A minibinder for RNA polymerase subunit sigma-70 of Faecalitalea cylindroides

The target was RNA polymerase subunit sigma-70 from Faecalitalea cylindroides, of which the sequence used here may represent a single domain. The binder was a helical miniprotein of 83 residues.

Target sequence: MDRKDYIRAKTDILWSKLYNYRRFNTEYLFLQDELAKLDEKVKDLQKPKGISLSDDRVQNPKSQDTILLEIFTKQKQVEKEMLLAFGKMSEIRTIINLIEDDDIKGIAIKKFINDVSWDELAHEYCCDRGTLVYKIKKELSKFLHFSQCEKD

Starting design: DRERRKAAAAQDFLENLEIVFMAIEALRADPGGPDRAEIIRIGQRKLERMEEIVEAAGLSDEYARIVEIYRKLLERLARESEQ

Here is the predicted structure of the unmutated complex.
């Protein structure tokens, strides 16, 4: 693979990563809601229930401890997934923040982080989608040219 | 038995510590990122859970020292993000 094809392929990989931001953000927000629900369950189970001995379903304290431990296990799973999704979003923000041209960086933020449609961007910048895509990809490719030179 | 329960508690402690590690790494990787308060809260909650595990299972003072080390690190990172 010659240098031009390599840079184009790597640029397309970076481009595809930018589109993943929305997916990770959706996943993060879903997990945040799940974590809030789990926190509520823990608070409910840890409330003083001495006056509610009329709750005939709960006659075995070991059963409540088992439920709490299951919730703690789920909390750990959700928290790990949230932190992984956050890390992926941070990687994408880093890629966008490396764009040198502030106007093009702003377009990328609006598109990929704020989820502004291509039609809205085309109207705002008086520029068709293809030109906006080209300009962003050109900025992304600059990282790969500089990186290649520094290795040599 | 007693040693089995301590071993399970130590494993649970380490699983919570892994999440604290991940929170710290997230904060260092993106100092100006959004939702830093949520990441800090996750780390703090896990440190509190780790303390509960140490106390409930009677784990050694080494575990309590680990909690204190990482609490101070998380607090430092939280202060650095509040410019």
């Amino acid at each position: 693979m010659d240098r031009k094809d390599y840079i184009r392929a790597k640029t397309d990989i970076l481009w595809s990563k930018l589109y993943n931001y929305r997916r990770f953000n959706t996943e993060y927000l879903f997990l945040q809601d799940e974590l809030a629900k789990l926190d509520e369950k823990v608070k409910d189970l840890q409330k003083p229930k001495g006056i509610s001995l009329s709750d005939d379903r709960v006659q075995n304290p070991k059963s409540q401890d088992t439920i709490l431990l299951e919730i703690f296990t789920k909390q750990k799973q959700v928290e790990k997934e949230m932190l992984l999704a956050f890390g992926k979003m941070s990687e994408i923000r880093t890629i966008i923040n490396l764009i040198e041209d502030d106007d093009i960086k702003g377009i990328a933020i609006k598109k990929f982080i704020n989820d502004v449609s291509w039609d809205e961007l085309a109207h705002e910048y008086c520029c068709d989608r293809g030109t906006l895509v080209y300009k962003i990809k050109k900025e992304l490719s600059k990282f790969l040219h500089f990186s290649q030179c520094e290795k040599d | 038995d007693r040693e089995r329960r301590k071993a399970a508690a130590a494993q649970d402690f380490l699983e919570n510590l892994e999440i604290v590690f991940m929170a710290i790494e997230a904060l260092r990787a993106d100092p100006g990122g959004p939702d830093r308060a949520e990441i800090i809260r996750i780390g703090q909650r896990k440190l509190e859970r780790m303390e509960e595990i140490v106390e409930a299972a009677g784990l050694s003072d080494e575990y309590a020292r680990i909690v204190e080390i990482y609490r101070k690190l998380l607090e430092r990172l939280a202060r650095e993000s509040e410019q």

Every structure and every shift in binding described here came from computation, and none was measured.

The site lay on a helical surface of the target, where the nonpolar residues M82, L83, L84 and F86 sat between the charged K76, E79 and K80 at one end and S90 and R93 at the other. The starting binder covered the middle of this surface with I19, M22, A23 and A26 of its first helix and I39 and I42 of its second. Around them, binder D12, E15 and E18 formed salt bridges with the two target lysines, while binder R45 and K46 paired with target D39 and E79. The loop between the two helices reached target Y28, S90 and R93. Each mutant was made from the best design so far and compared with it.

1. The D35W mutant was predicted to bind the target better than the starting design. Aspartate at this loop position had touched only target Y28, whereas tryptophan lay against Y21, Y28, F86, M89, S90 and R93. Elsewhere, binder E38 gained contacts with target M82 and F86, and binder A26 lost its contact with F86. The broad indole ring probably suited this aromatic, largely nonpolar patch better than a small carboxylate, which is costly to remove from water. The change was carried forward.

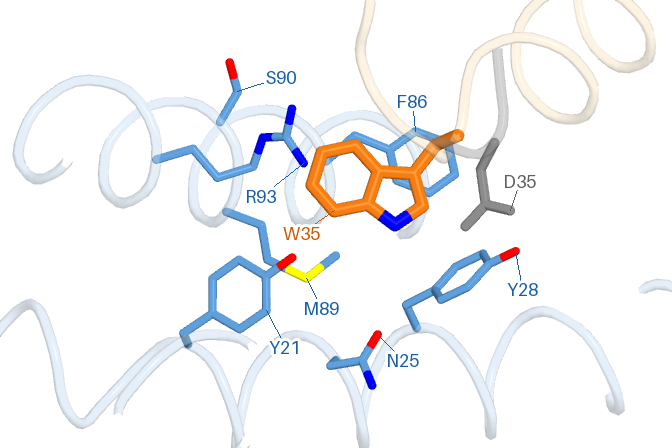
D35W among target Y21, Y28, F86, M89, S90 and R93, with the old side chain in gray, the new one in orange and target residues in blue. Throughout, dashed lines are the polar contacts of just the one model drawn; the description keeps to bonds found in a majority of the models.

2. With I19L/E38Y, predicted binding held steady against the best design so far. In the first helix, leucine kept the contacts of isoleucine with target K76 and K80 and added E79. In the second, tyrosine gave up the glutamate's contacts with target M82 and F86, resting instead on Y28 and Q32 and forming a hydrogen bond to Q32. The new contacts may simply have offset the lost ones. Neither change was kept.

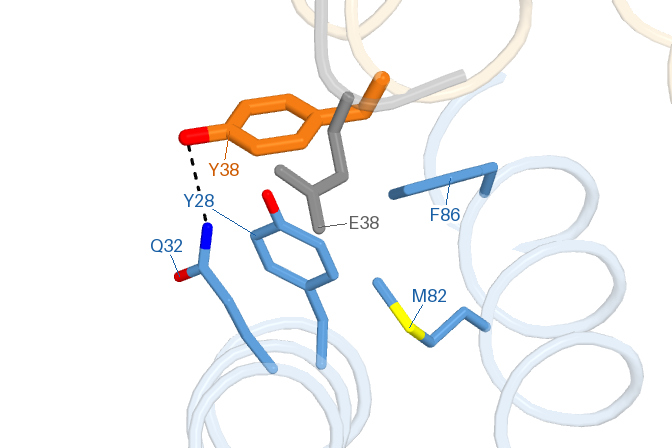
E38Y beside target Y28, Q32, M82 and F86.

3. Under D12Y/R49D, computed affinity fell sharply. Binder D12, in the first helix, had formed a salt bridge with target K76, and binder R49, in the second, had lain against target F72. The mutant could not be placed reliably on the target. Loss of the ion pair and the arrival of a carboxylate near an aromatic ring were both plausible causes, but their effects could not be separated. The pair was discarded.

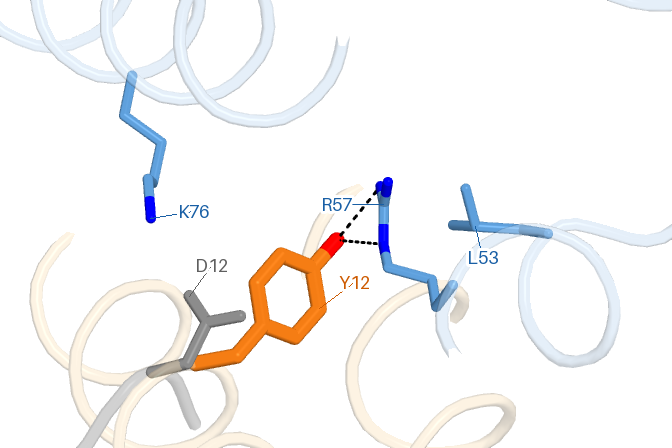
D12Y with target L53, R57 and K76.

4. Relative to the best design so far, A23E/W35G was predicted to disfavor complex formation strongly. Binder A23, in the first helix, had sat against target L83, and W35 had covered the patch around target Y28 and F86. No dependable arrangement of the complex emerged. Glutamate may have pushed bulk and charge against the leucine, while glycine removed the indole and may have loosened the loop. Neither change was retained.

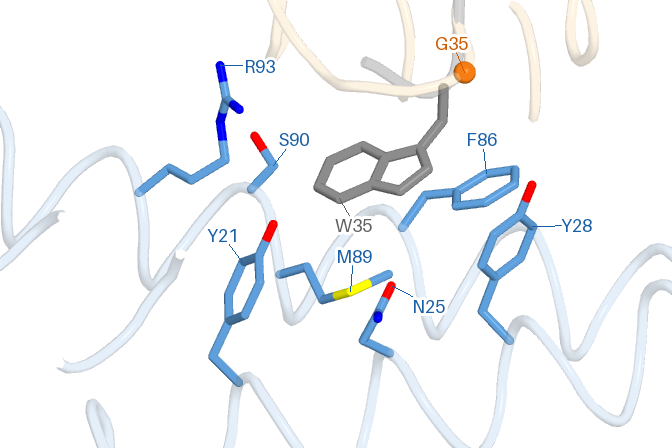
W35G, laid onto the earlier design's pose, with target Y21, Y28, F86, M89, S90 and R93.

5. The predicted consequence of A26G/W35D was greatly weakened binding. Binder A26 had only grazed target L83, whereas W35 had made extensive contacts, and the mutant's position on the target was uncertain. Restoring aspartate undid the favorable change of the first mutant, which probably explained part of the loss. Glycine, a poor helix former, may also have unsettled the first helix. The design kept A26 and W35.

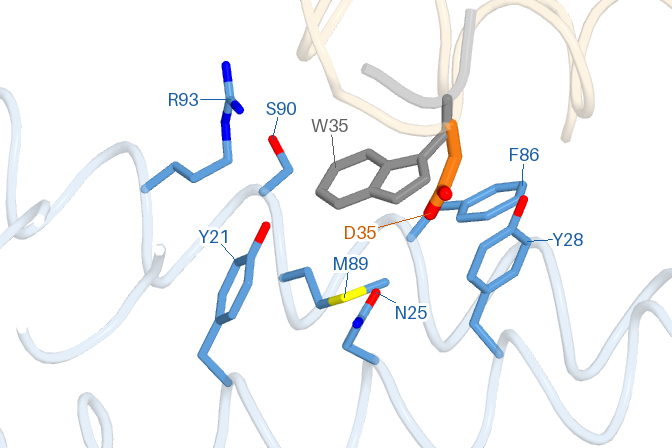
W35D, superimposed on the earlier design's pose, near target Y21, Y28, F86, M89, S90 and R93.

6. The I19V mutant was predicted to bind about as well as the best design so far. Valine met the same target residues as isoleucine, K76 and K80, and the neighboring binder E18 gained a contact with K80. A branched side chain shorter by one carbon apparently still reached the hydrocarbon stems of the two lysines. With no advantage to valine, isoleucine stayed.

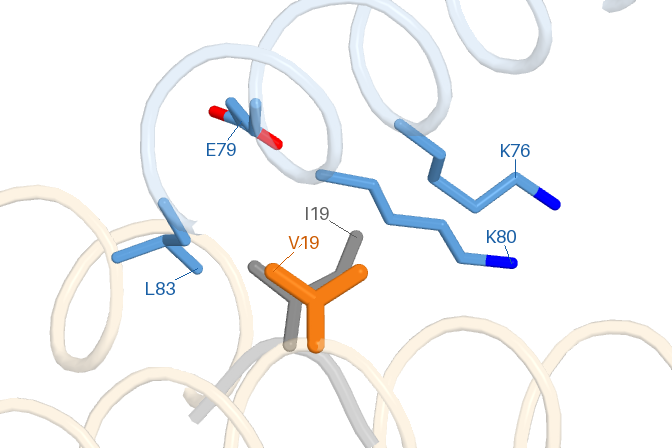
I19V with target K76, E79, K80 and L83.

7. With D30P, modelled binding remained about level. The loop aspartate had rested against target S90, formed a hydrogen bond to it and made a salt bridge with target R93. Proline only brushed S90, and binder P34 lost its contact with R93. These polar interactions may have been worth little in competition with water, or the rigidity of proline may have compensated for them. The change was not adopted.

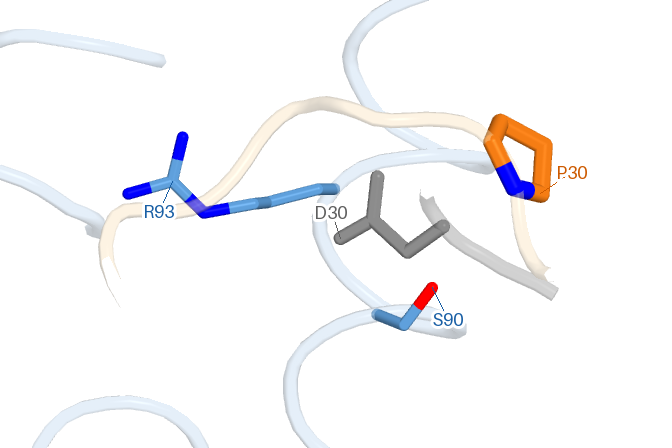
D30P beside target S90 and R93.

8. Under I19W/I42F, predicted affinity dropped steeply. Binder I19 had lain against target K76 and K80, and I42, in the second helix, against target E79 and L83. The mutant was modelled in a different position, with the tryptophan on target K17, E91 and I95 and the phenylalanine on target S90 and E91. This suggested that the original interface could not accommodate one or both rings. Both isoleucines were retained.

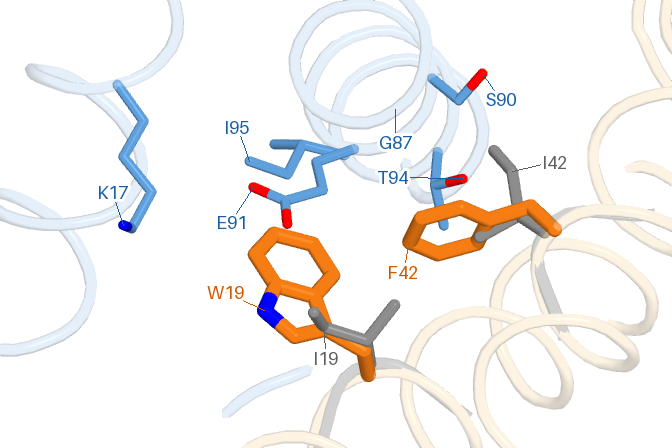
I19W/I42F, with the old binder laid onto the new pose, near target K17, S90, E91 and I95.

9. Relative to the best design so far, L77A appeared in the prediction to favor complex formation. This position lay in the binder's third helix, and neither leucine nor alanine made a steady contact with the target. The one difference noted at the interface, loss of the contact between binder W35 and target Y21, did not explain the gain. An indirect effect on the packing of the binder's own helices was possible. L77A was carried forward alongside D35W.

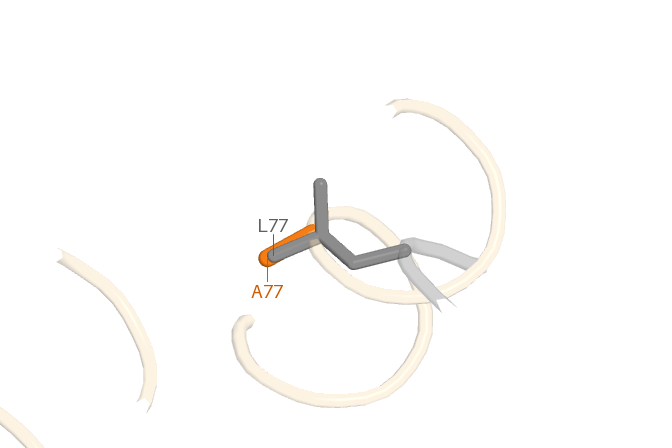
L77A in the binder, with no target residue close enough to be drawn.

10. The computed result of A56L was preserved binding. Neither residue at this position in the binder's second helix touched the target consistently, so the larger nonpolar side chain presumably had nothing to add to the interface. Alanine was kept.

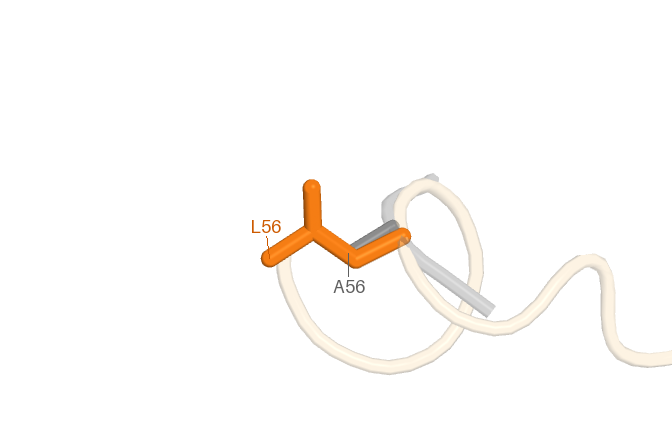
A56L in the binder, with no target residue near enough to appear.

11. The A26Q/I39T mutant was predicted to bind better than the best design so far. In the first helix, alanine had scarcely reached target L83, whereas glutamine lay against F86 and formed a hydrogen bond to S90. In the second, threonine kept the isoleucine's contact with target L83 but not with F86, and binder I42 gained a contact with target M82. Glutamine seemed suited to this boundary, offering methylene groups to the ring and an amide to the serine, and the smaller threonine may have made room for it. Neither change could be credited alone, and both were carried forward.

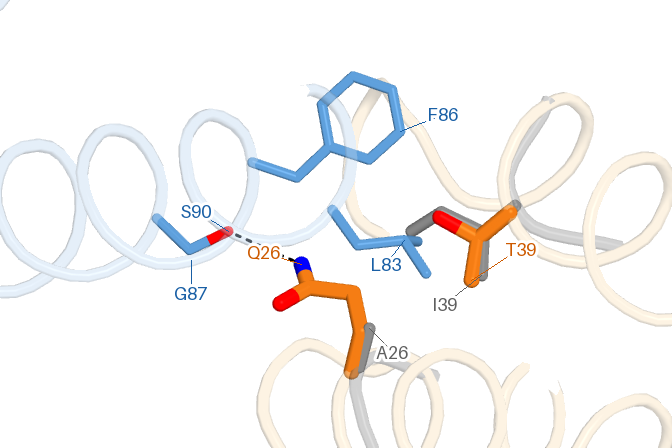
A26Q/I39T with target L83, F86, G87 and S90.

12. With E15V/I42L, predicted binding deteriorated severely. Binder E15, in the first helix, had paired with target K76, and I42 had fitted against target E79, M82 and L83. The mutant gave no trustworthy model of the complex. Valine could not replace the salt bridge, and leucine, although the same size as isoleucine, branches at a different carbon and may have fitted less well. Either change could have been responsible, and both were dropped.

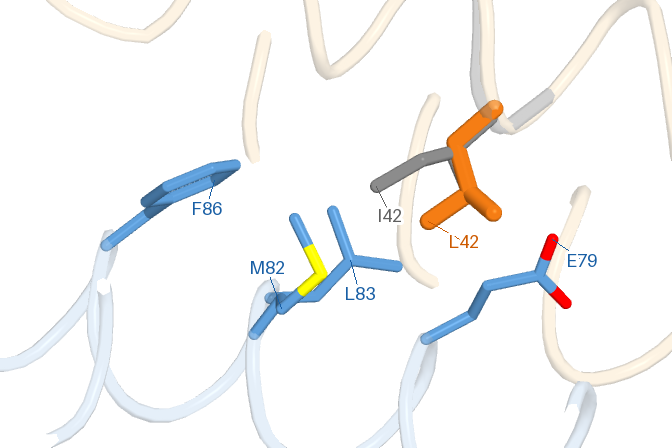
I42L, laid onto the earlier design's pose, with target E79, M82, L83 and F86.

13. Under Q26I, computed affinity went down. Isoleucine touched target L83 and F86 but could not make the glutamine's hydrogen bond to S90. Binder A23, E38 and I42 also lost their contacts with target L83, F86 and M82, respectively, although binder D30 gained a salt bridge with target R93. The result suggested that the amide was useful here, or that a side chain branched close to the backbone disturbed the surrounding fit. Glutamine stayed.

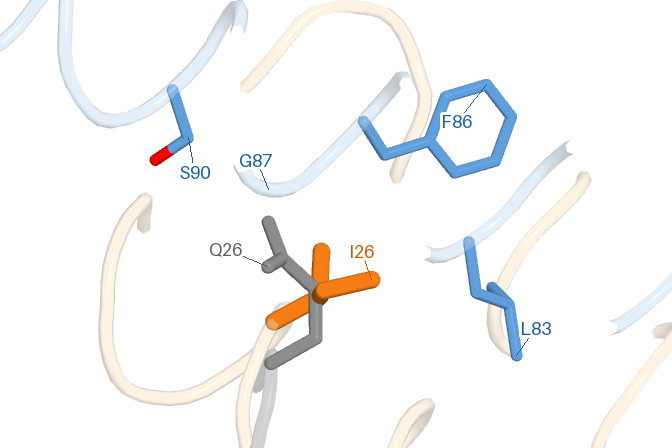
Q26I beside target L83, F86, G87 and S90.

14. Compared with the best design so far, E15I/R45Q was predicted to make complex formation much less favorable. Binder E15 had formed a salt bridge with target K76, and R45, in the second helix, had bridged target D39 and E79. No reliable binding position was found once both were neutral. As in the twelfth mutant, removal of E15 accompanied a large loss, which hinted that charge pairing mattered, but a second change again obscured the cause. Neither change was kept.

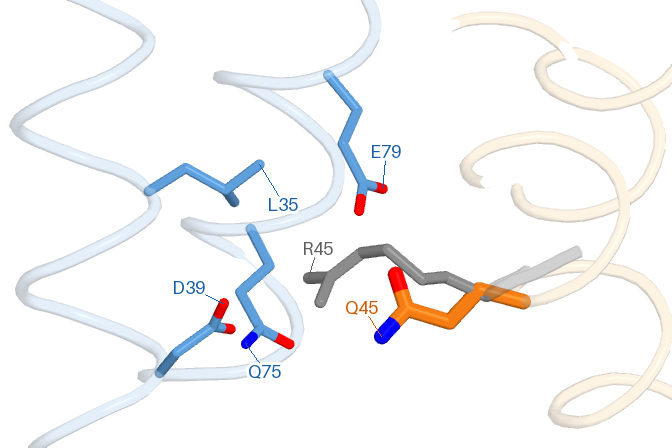
R45Q with target L35, D39, Q75 and E79.

15. The predicted effect of E38A was to leave binding about the same. Glutamate had formed a hydrogen bond to target Y28 and touched Y28, M82 and F86. Alanine kept only the contact with F86, while binder R45 gained one with target L35. Together with the tolerance of tyrosine in the second mutant, this suggested that the glutamate contributed little overall, despite its contacts. The change was not carried forward.

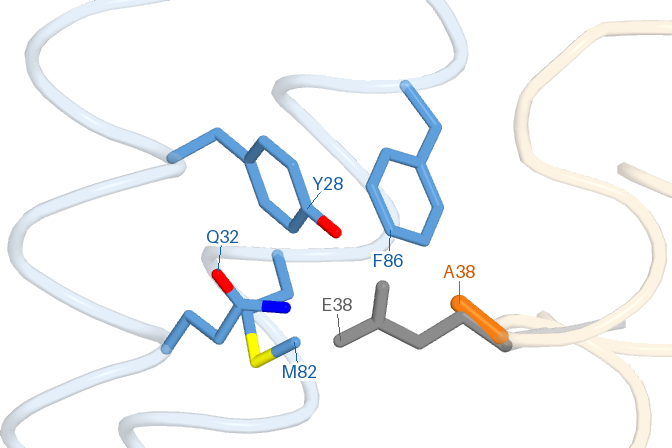
E38A near target Y28, Q32, M82 and F86.

16. The P34D/R49L mutant was predicted to bind far worse. Binder P34, in the loop, had rested on target R93, and R49 on target F72, but the mutant's placement was too uncertain to assign contacts. An aspartate near arginine and a leucine near phenylalanine might both have looked complementary. Proline, however, may have shaped the loop that presented W35, and arginine may have offered the ring a reach or a positive charge that leucine lacked. The two effects were not separated, and the pair was discarded.

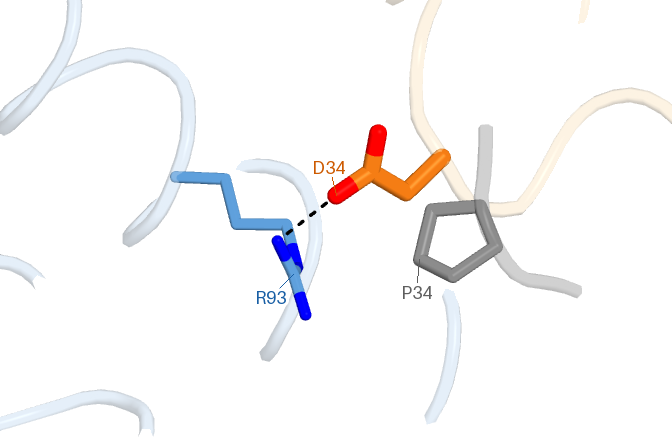
P34D with target R93.

17. With I19Y, modelled binding declined sharply from that of the best design so far. Isoleucine had lain against target K76, and the tyrosine mutant had no well-defined position on the target. Since valine had been tolerated here, as had leucine alongside E38Y, the long, rigid ring probably did not fit, although the hydroxyl group could also have been unfavorable. Isoleucine was retained.

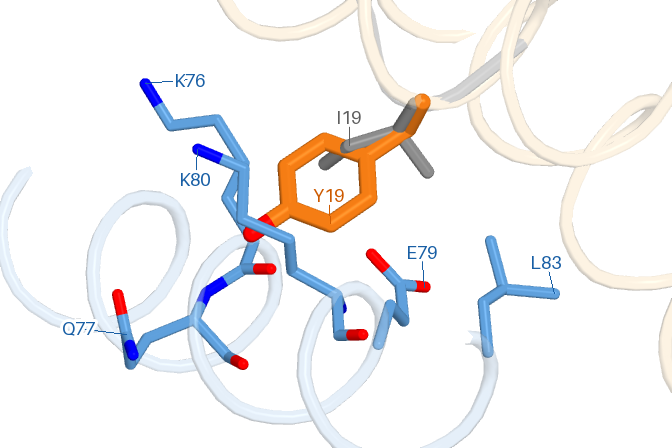
I19Y, laid onto the earlier design's pose, with target K76, Q77, E79, K80 and L83.

18. Under I19A, predicted affinity fell a long way. No reliable complex was obtained to show what replaced the isoleucine's contact with target K76. Crowding could not account for this loss. More likely, a methyl group left unfilled a space that valine, leucine and isoleucine had each occupied adequately. The change was rejected.

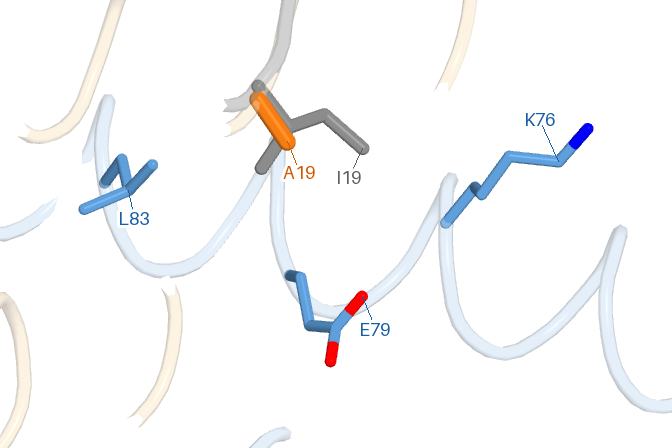
I19A, superimposed on the earlier design's pose, with target K76, E79 and L83.

19. Relative to the best design so far, I19F was computed to disfavor complex formation strongly. Where isoleucine had met target K76, phenylalanine yielded no dependable contacts. As it lacks the hydroxyl group of tyrosine, the ring itself was the likelier obstacle in both, a reading consistent with the tryptophan of the eighth mutant. Size and shape appeared to matter here in addition to nonpolar character, and isoleucine remained.

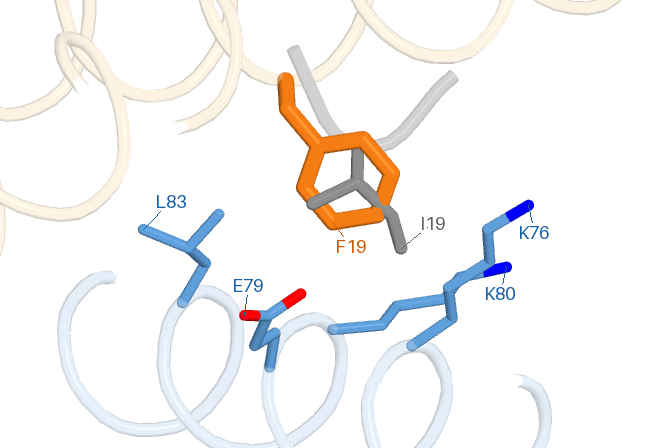
I19F with target K76, E79, K80 and L83.

The best design overall was the eleventh mutant, which carried A26Q/D35W/I39T/L77A. It was predicted to bind far better than the starting design, and its interface was modelled with confidence.

Final design: DRERRKAAAAQDFLENLEIVFMAIEQLRADPGGPWRAETIRIGQRKLERMEEIVEAAGLSDEYARIVEIYRKLLERAARESEQ

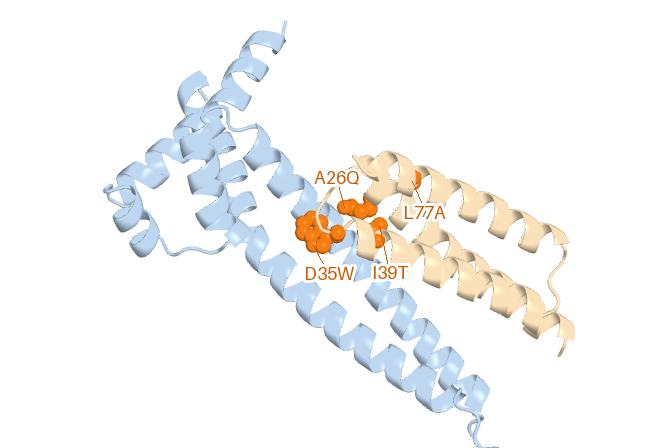
The whole final complex, with the target in pale blue, the binder in pale orange and the side chains that differ from the start as orange spheres.

The predictions favored a large aromatic side chain in the binder's loop, with W35 covering target Y21, Y28, F86, M89, S90 and R93. Nearby, they favored Q26, which reached both target F86 and S90, in combination with T39. Binder position 19 called for a medium-sized aliphatic residue against target K76, while binder M22, A23, T39 and I42 surrounded target L83. Around this center, the favored design kept complementary charges, with binder D12, E15 and E18 facing target K76 and K80, and binder R45 and K46 facing target D39 and E79. It also kept R49 on target F72, although these charged residues were changed only in double mutants or not at all. Binder positions 30, 38 and 56 tolerated the substitutions tried, and alanine was preferred to leucine at 77 for reasons the contacts did not reveal.

The predictions argued against alanine or an aromatic ring at binder position 19, isoleucine in place of Q26, and loss of the tryptophan at 35. With less certainty, because the changes came in pairs, they also argued against removing the salt bridges of binder D12, E15 and R45, placing a charge at 23, or replacing P34, I42 or R49.